Nanobody variants against a Microgenomates NifU N-terminal domain protein

The surface covered by this nanobody was a set of beta strands, edged by loops and helices, on a NIF system FeS cluster assembly NifU N-terminal domain-containing protein from the Microgenomates group. All structures and binding effects described here were predicted, not measured.

Target sequence: MSDLYQEIILNHAGNPRNFGTLTHSTHTLKEANASCGDMVEMQLLIKNGKVQDVKWRGVGCAISTASCSMVSELIKGKPVAFAKKLTEELLLKEMGMNAILPTREKCLLLPLRALQHLP

Starting nanobody: EVQLVESGGGLVQPGGSLRLSCAASGFHYSIDIMAWYRQAPGKGRELVAGIIDNGNAYYADSVKGRFTISRDNAKNTLYLQMNSLRPEDTAVYYCAAKSVLYDPGLGARHWGQGTLVTVSS

Co-folded model of the target and the binder:
Amino acid sequence: MSDLYQEIILNHAGNPRNFGTLTHSTHTLKEANASCGDMVEMQLLIKNGKVQDVKWRGVGCAISTASCSMVSELIKGKPVAFAKKLTEELLLKEMGMNAILPTREKCLLLPLRALQHLP
Amino acid sequence: EVQLVESGGGLVQPGGSLRLSCAASGFHYSIDIMAWYRQAPGKGRELVAGIIDNGNAYYADSVKGRFTISRDNAKNTLYLQMNSLRPEDTAVYYCAAKSVLYDPGLGARHWGQGTLVTVSS
Repeated sequence: MSDLYQEIILNHAGNPRNFGTLTHSTHTLKEANASCGDMVEMQLLIKNGKVQDVKWRGVGCAISTASCSMVSELIKGKPVAFAKKLTEELLLKEMGMNAILPTREKCLLLPLRALQHLP
Repeated sequence: EVQLVESGGGLVQPGGSLRLSCAASGFHYSIDIMAWYRQAPGKGRELVAGIIDNGNAYYADSVKGRFTISRDNAKNTLYLQMNSLRPEDTAVYYCAAKSVLYDPGLGARHWGQGTLVTVSS
């Protein structure tokens, strides 16, 4: 139902979780989507194989903002392996969506693409 | 009041060069991210290039190798050097700037009024 997932997207886009700068990060990840107008930098504190803290910043659209906000909450406190294995299907489920228009898919996948750069 | 003023647009032949400038004023705090966007007639606004305060630069694939983004922290000025211009680079170019402390989220940012770049023979 479009009303429910709009509320989730609007909440995360209007109240982005973990937005900002991380002063003692161990890893910095970068991605961009020119067609969505997105660029993101994710800073992670990884210790003992876990994502202990995360901050992100950049410019982008409502969908990419909501995606970065949700992904940052999902990976916080989790093993690095979990963060690298996040899928579009899981993210759509967390947003209450079954599918996304192909034209918006790159916006959704922005933080997942950034996480693929983890060693 | 925060203001972004673009300049340097104009008419240029294919293969030519232009240098765009964006002067930022009214910021009483650090500007974390500055970027150039463009909007061609009938198309959406797209990211051309961005630069973060740590020096990391980002480029659209269509301009990589031809355009160079830079910033002068002393003047709070953003630049875009555009070389090897093509007709498809024709657009209104917009400057954007944000502070992560005062402009939360990816969507919140300040915009300039734009400067027109026309590439035609």

Residues are numbered sequentially along each chain, without an antibody scheme. In the starting model, CDR2 lay over target Lys30, Met39, Glu41 and Arg57, while CDR3 reached target Phe19 and the region from Trp56 to Thr65. Framework residues met target Ala34 and Gly37. Each variant was compared with its parent, the best design up to that point.

Arg109Thr, in CDR3, ranked worse than the parent and was dropped. The arginine had made no consistent contact with the target, yet the threonine variant could not be placed with confidence. The parent's contacts did not explain the loss.

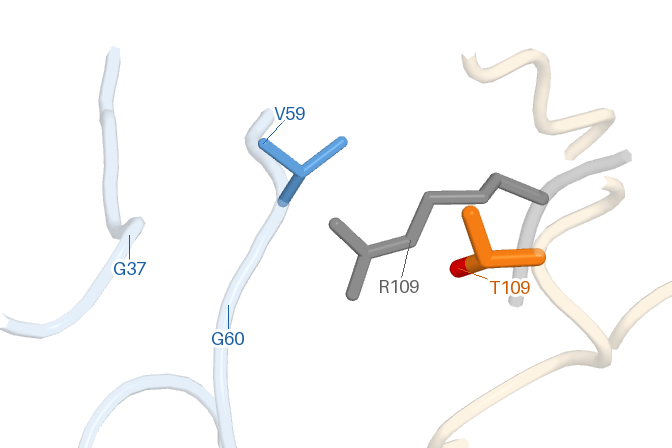
Arg109Thr with target Gly37, Val59 and Gly60; close-ups show the old side chain in gray, the new one in orange and target residues in blue. In every panel, a dashed line is a polar contact in that particular model; the text follows the consensus of the predictions, so the two can differ.

Ile52Phe, in CDR2, was a far better predicted binder and became the parent. Isoleucine had rested against target Met39 and Glu41, and the ring also reached target Arg57. The backbone of binder Ala57 gained a hydrogen bond to target Lys30. A flat ring probably covered these long side chains more fully.

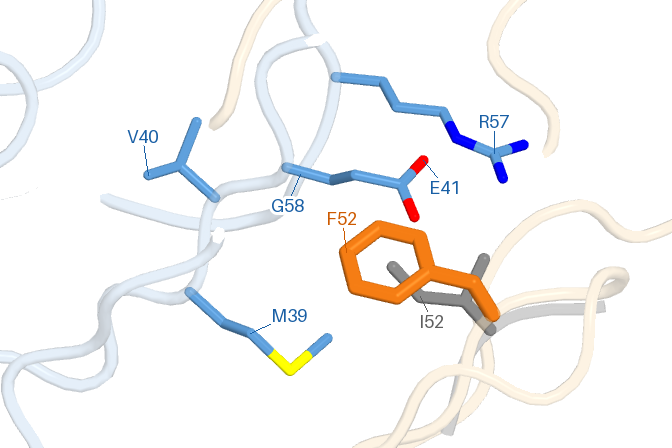
Ile52Phe with target Met39, Glu41 and Arg57.

With Phe52Asp, predicted affinity fell sharply, and phenylalanine stayed. No reliable binding position emerged. Aspartate presumably gave up the ring's packing while bringing a negative charge near target Glu41.

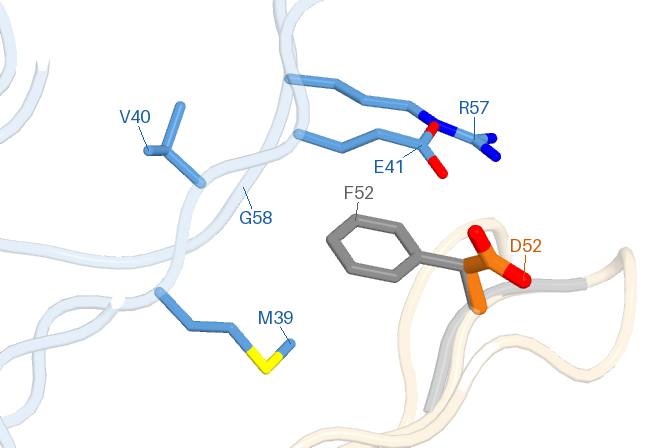
Phe52Asp, laid onto the parent's pose, with target Met39, Glu41 and Arg57.

Phe52Trp ranked far lower and was discarded. Tryptophan kept the phenylalanine's partners and added target Lys30 and Val40, but binder Asn56 lost its hydrogen bond to target Glu41, and binder Tyr58 came off target Met39. The larger ring may have fitted only by displacing its neighbours.

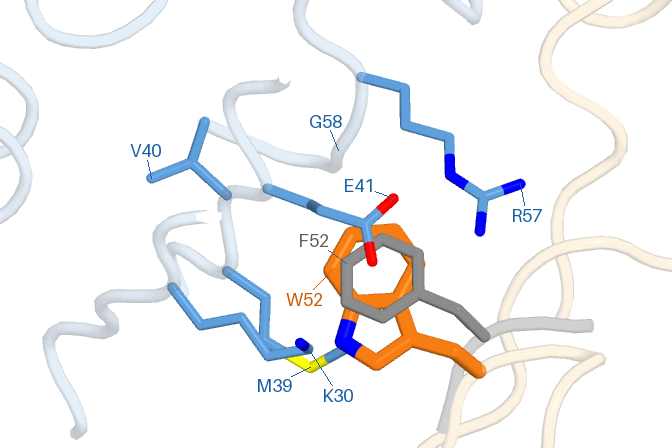
Phe52Trp with target Lys30, Met39, Val40, Glu41 and Arg57.

Pro104Gly, in CDR3, gave a poorer predicted binder, so proline remained. Proline had only grazed target Phe19; glycine had no lasting contact, and binder Leu106 lost its packing against target Thr65. Proline's rigidity may have helped hold the loop in shape.

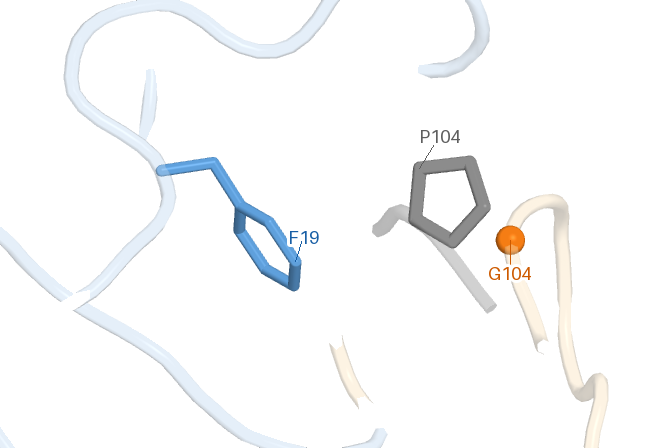
Pro104Gly with target Phe19.

Predicted affinity rose with Val100Ser, in CDR3, and the mutation was carried forward. Valine had touched target Phe19 and Arg57. Serine kept only the Phe19 contact, and binder Pro104 now settled against that ring too. The gain may have come from how the loop sat, more than from the side chain's own contacts.

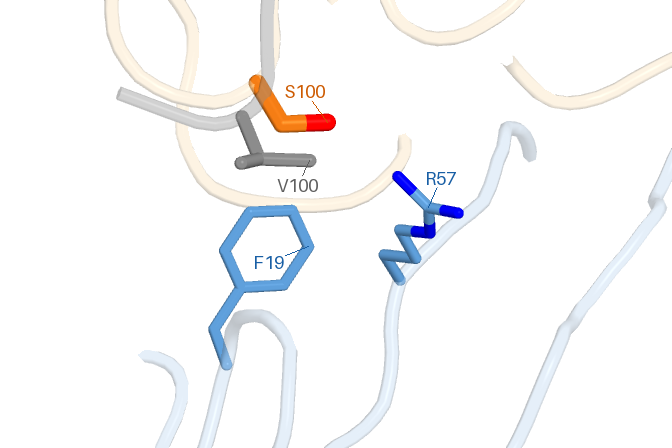
Val100Ser with target Phe19 and Arg57.

Asp32Glu, in CDR1, ranked lower and was not kept. Aspartate had formed a salt bridge with target Arg57, which glutamate scarcely touched, and binder Leu47, Ser100 and Arg109 also lost contacts. With the charge unchanged, the extra length probably spoiled the geometry.

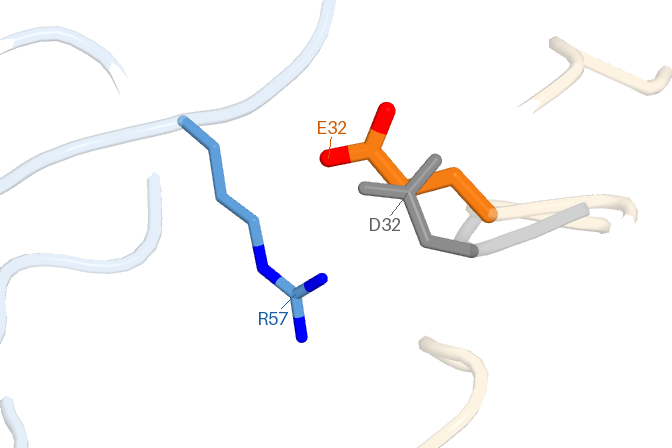
Asp32Glu with target Arg57.

Asn56Asp, in CDR2, was a poorer predicted binder and was set aside. Asparagine had hydrogen-bonded to target Lys30 and Glu41. Aspartate made a salt bridge to the lysine but sat near the like-charged glutamate, and binder Ala57 lost its backbone bond to that lysine. A neutral amide seemed better suited to a place between opposite charges.

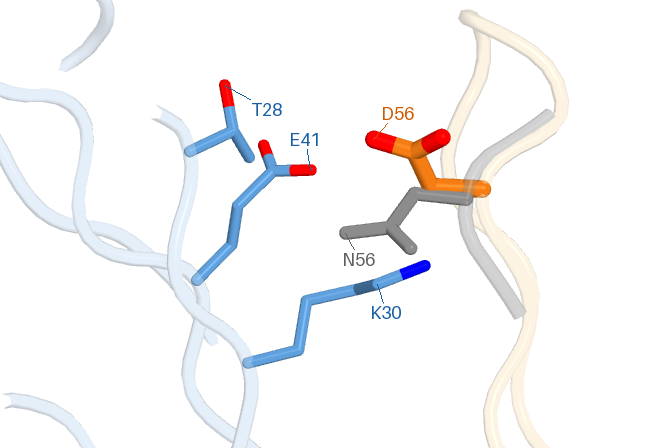
Asn56Asp with target Thr28, Lys30 and Glu41.

Phe52Thr ranked far worse, leaving the parent unchanged. The variant had no dependable modelled placement. Threonine was probably too small and polar to replace a ring spanning target Met39, Glu41 and Arg57.

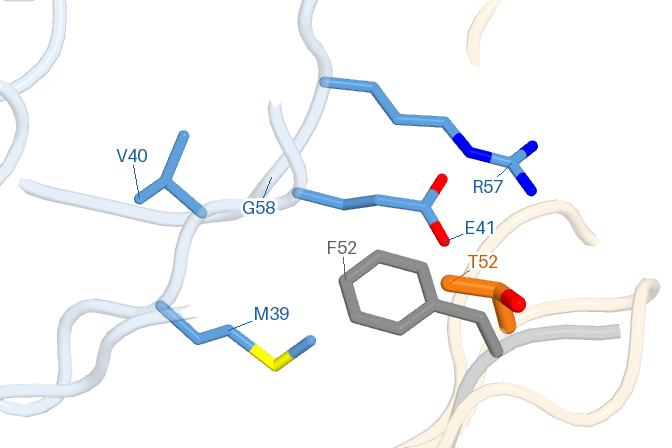
Phe52Thr with target Met39, Glu41 and Arg57.

Phe52Trp, this time on the parent carrying Ser100, was again a far poorer predicted binder and was dropped. Tryptophan added target Val40 and Gly58 to the ring's partners. However, binder Ile33 left target Gly58, binder Leu47 left target Gly37, and binder Leu106 lost its backbone hydrogen bond to target Thr65. The extra bulk apparently disturbed the wider interface.

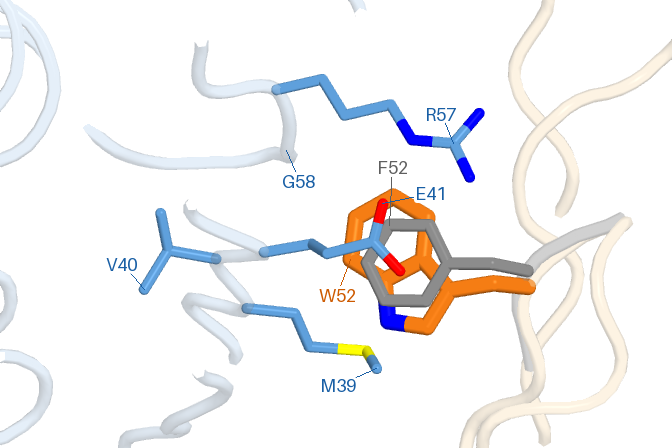
Phe52Trp with target Met39, Val40, Glu41, Arg57 and Gly58.

Predicted affinity fell with Asn56Tyr, and asparagine was retained. Tyrosine leaned on target Lys30 but made neither of the amide's hydrogen bonds, to that lysine or to target Glu41. Packing alone seemed an inadequate substitute at this polar spot.

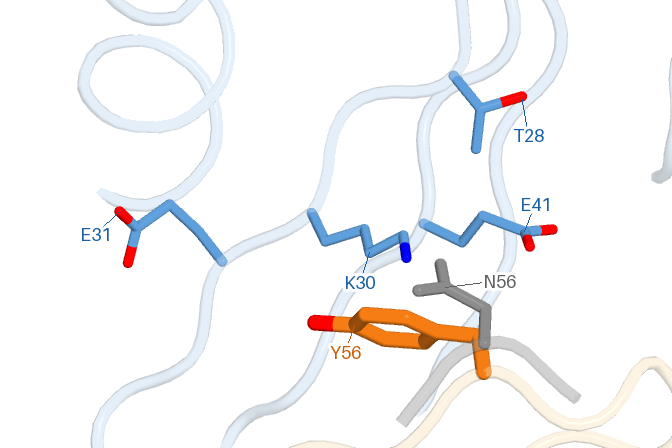
Asn56Tyr with target Thr28, Lys30, Glu31 and Glu41.

Asp32Asn ranked far lower and was discarded. The salt bridge to target Arg57 gave way to a glancing contact, and binder Leu47, Ser100 and Arg109 lost the same contacts as with glutamate. Asparagine is close to aspartate in shape, which suggested that charge mattered here as well as length.

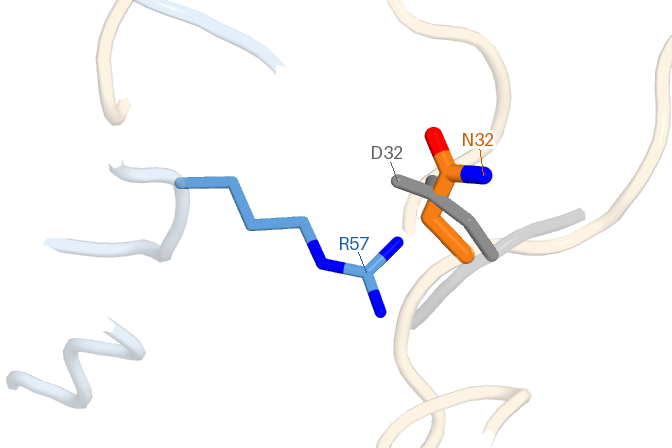
Asp32Asn with target Arg57.

Tyr58Val, in CDR2, ranked higher and became the parent. Tyrosine had covered target Ala32 and Met39, and valine also met target Lys30 and Glu31. Binder Ile33 gained target Met39, binder Phe52 gained target Val40, and binder Arg109 moved its hydrogen bond from the backbone of target Gly60 to that of Gly37. The compact side chain may have let the nanobody sit closer to the strands.

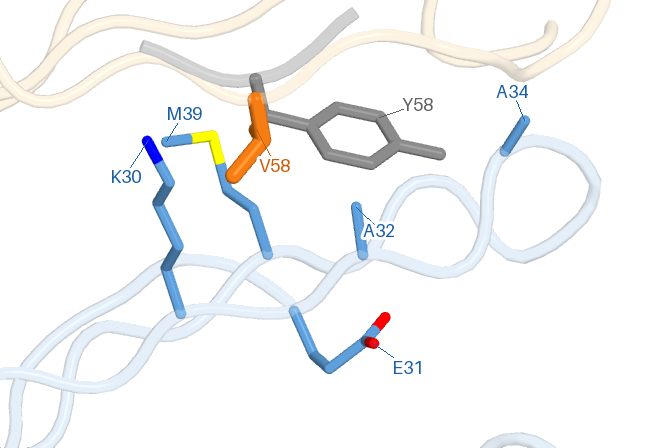
Tyr58Val with target Lys30, Glu31, Ala32, Ala34 and Met39.

Gly105Met, in CDR3, left predicted affinity about the same and was not adopted. Glycine had brushed several target residues, including Phe19, Trp56 and Thr65, whereas methionine found no stable partner. Binder Lys98, Pro104 and Arg109 also lost contacts; why this carried no clear cost was not apparent.

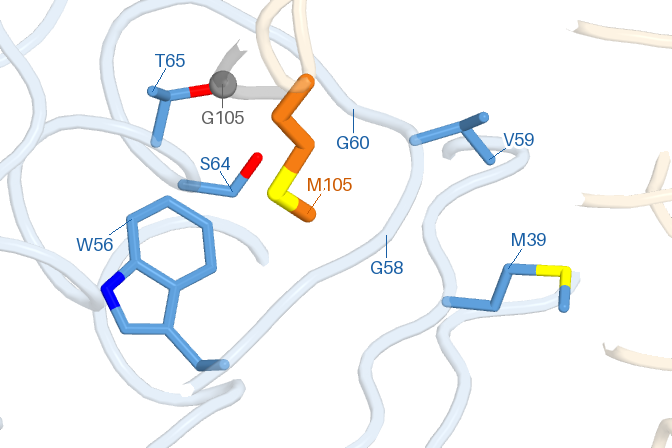
Gly105Met with target Trp56, Gly58, Ser64 and Thr65.

Phe52Arg gave a far poorer predicted binder, and the ring stayed. The model of the complex was unreliable. Although arginine could in principle pair with target Glu41, it probably lost the ring's fit over target Met39 and Val40 and may have been repelled by target Arg57.

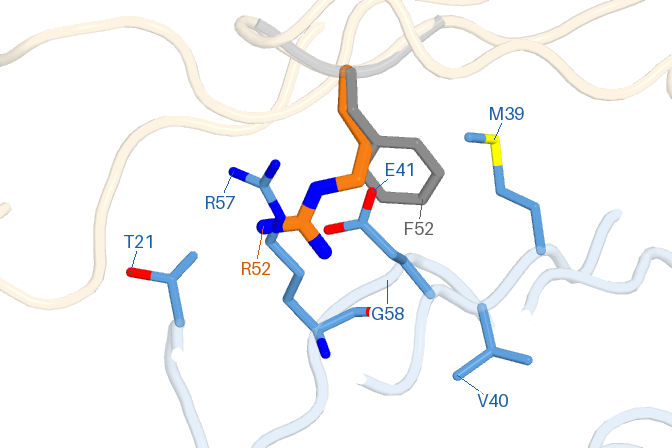
Phe52Arg, laid onto the parent's pose, with target Met39, Val40, Glu41 and Arg57.

Asp53Tyr, in CDR2, ranked worse and was dropped. Aspartate had formed its own salt bridge with target Arg57, while tyrosine made no persistent contact. Binder Asp32 gained packing against that arginine, apparently too little to replace the lost charge pair.

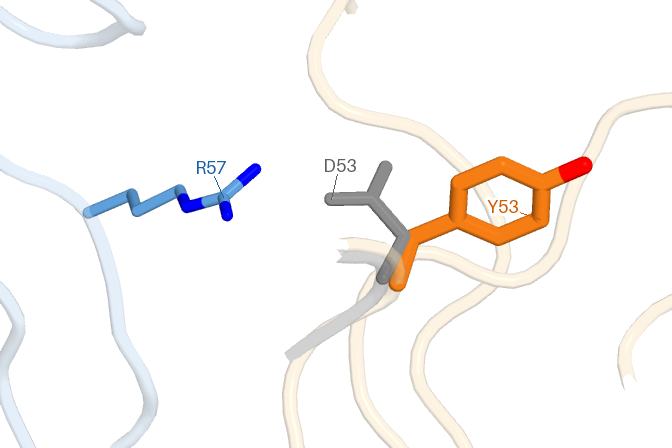
Asp53Tyr with target Arg57.

Ser100Phe ranked about level with the parent, which kept its serine. Both residues touched target Phe19, and phenylalanine also reached target Arg57. Among other shifts, binder Asp32 lost its salt bridge to that arginine and binder Lys98 its hydrogen bond to the backbone of target Gly58. Gains and losses may have cancelled.

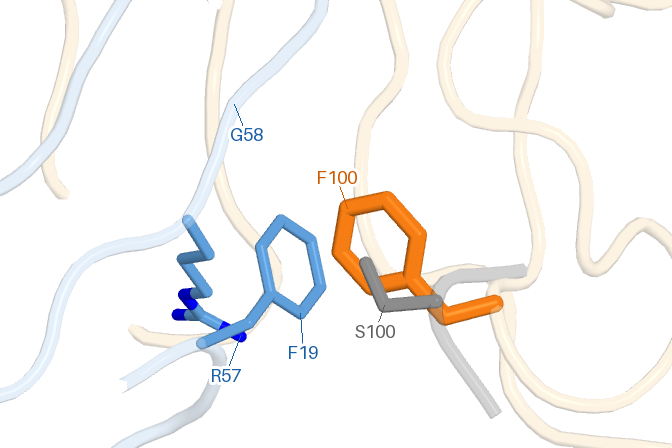
Ser100Phe with target Phe19, Arg57 and Gly58.

With Ala57Tyr, in CDR2, predicted affinity was essentially unchanged, and alanine remained. Both residues bonded to target Lys30 through their backbone, which probably explained why the side chain mattered little.

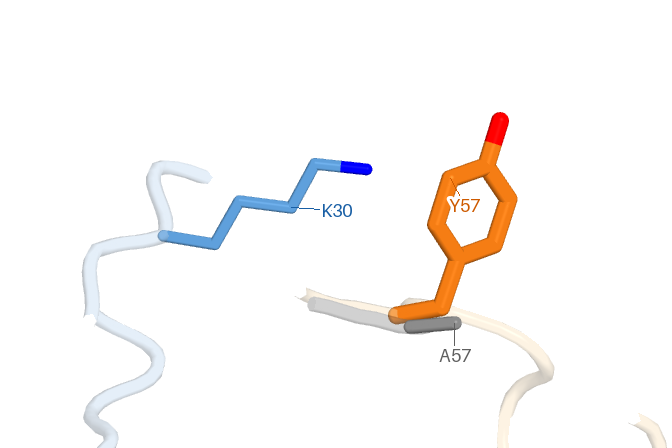
Ala57Tyr with target Lys30.

The best design overall was Ile52Phe/Tyr58Val/Val100Ser. It ranked far better than the starting nanobody, and its interface was predicted with confidence.

Final nanobody: EVQLVESGGGLVQPGGSLRLSCAASGFHYSIDIMAWYRQAPGKGRELVAGIFDNGNAVYADSVKGRFTISRDNAKNTLYLQMNSLRPEDTAVYYCAAKSSLYDPGLGARHWGQGTLVTVSS

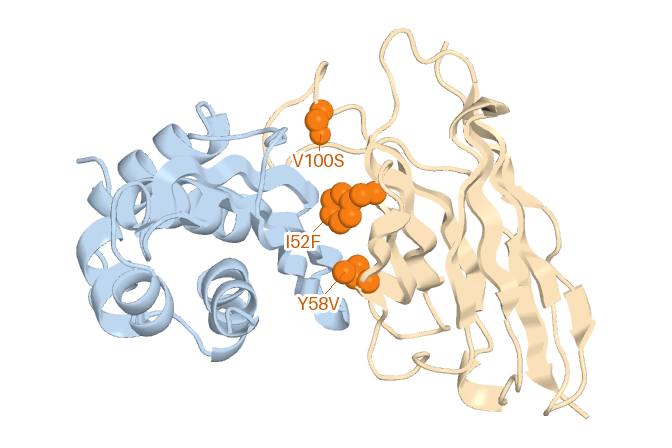
The whole final complex, with the target in pale blue, the binder in pale orange and the Ile52Phe/Tyr58Val/Val100Ser side chains as orange spheres.

Against this target, the predictions favored phenylalanine at binder position 52, lying across target Met39, Val40, Glu41 and Arg57, with a compact valine nearby at binder position 58. Around that patch they favored closely matched polar groups: aspartates at binder positions 32 and 53 for target Arg57, and a neutral asparagine at binder position 56 for target Glu41. In CDR3, proline was preferred to glycine at 104 and serine to valine at 100, where phenylalanine did about as well as serine. Binder Tyr37, Leu47 and Leu106 supplied packing and hydrogen bonds to the target's backbone, but were never varied.

The predictions disfavored most strongly a smaller, charged or bulkier residue at binder position 52 and the loss of charge at 32. They also weighed against a longer acid at 32, tyrosine at 53, an acid or tyrosine at 56, and threonine at 109. The larger side chains tried at binder positions 57 and 105 brought no predicted benefit, and neither did extra bulk that added local contacts while breaking established hydrogen bonds or salt bridges.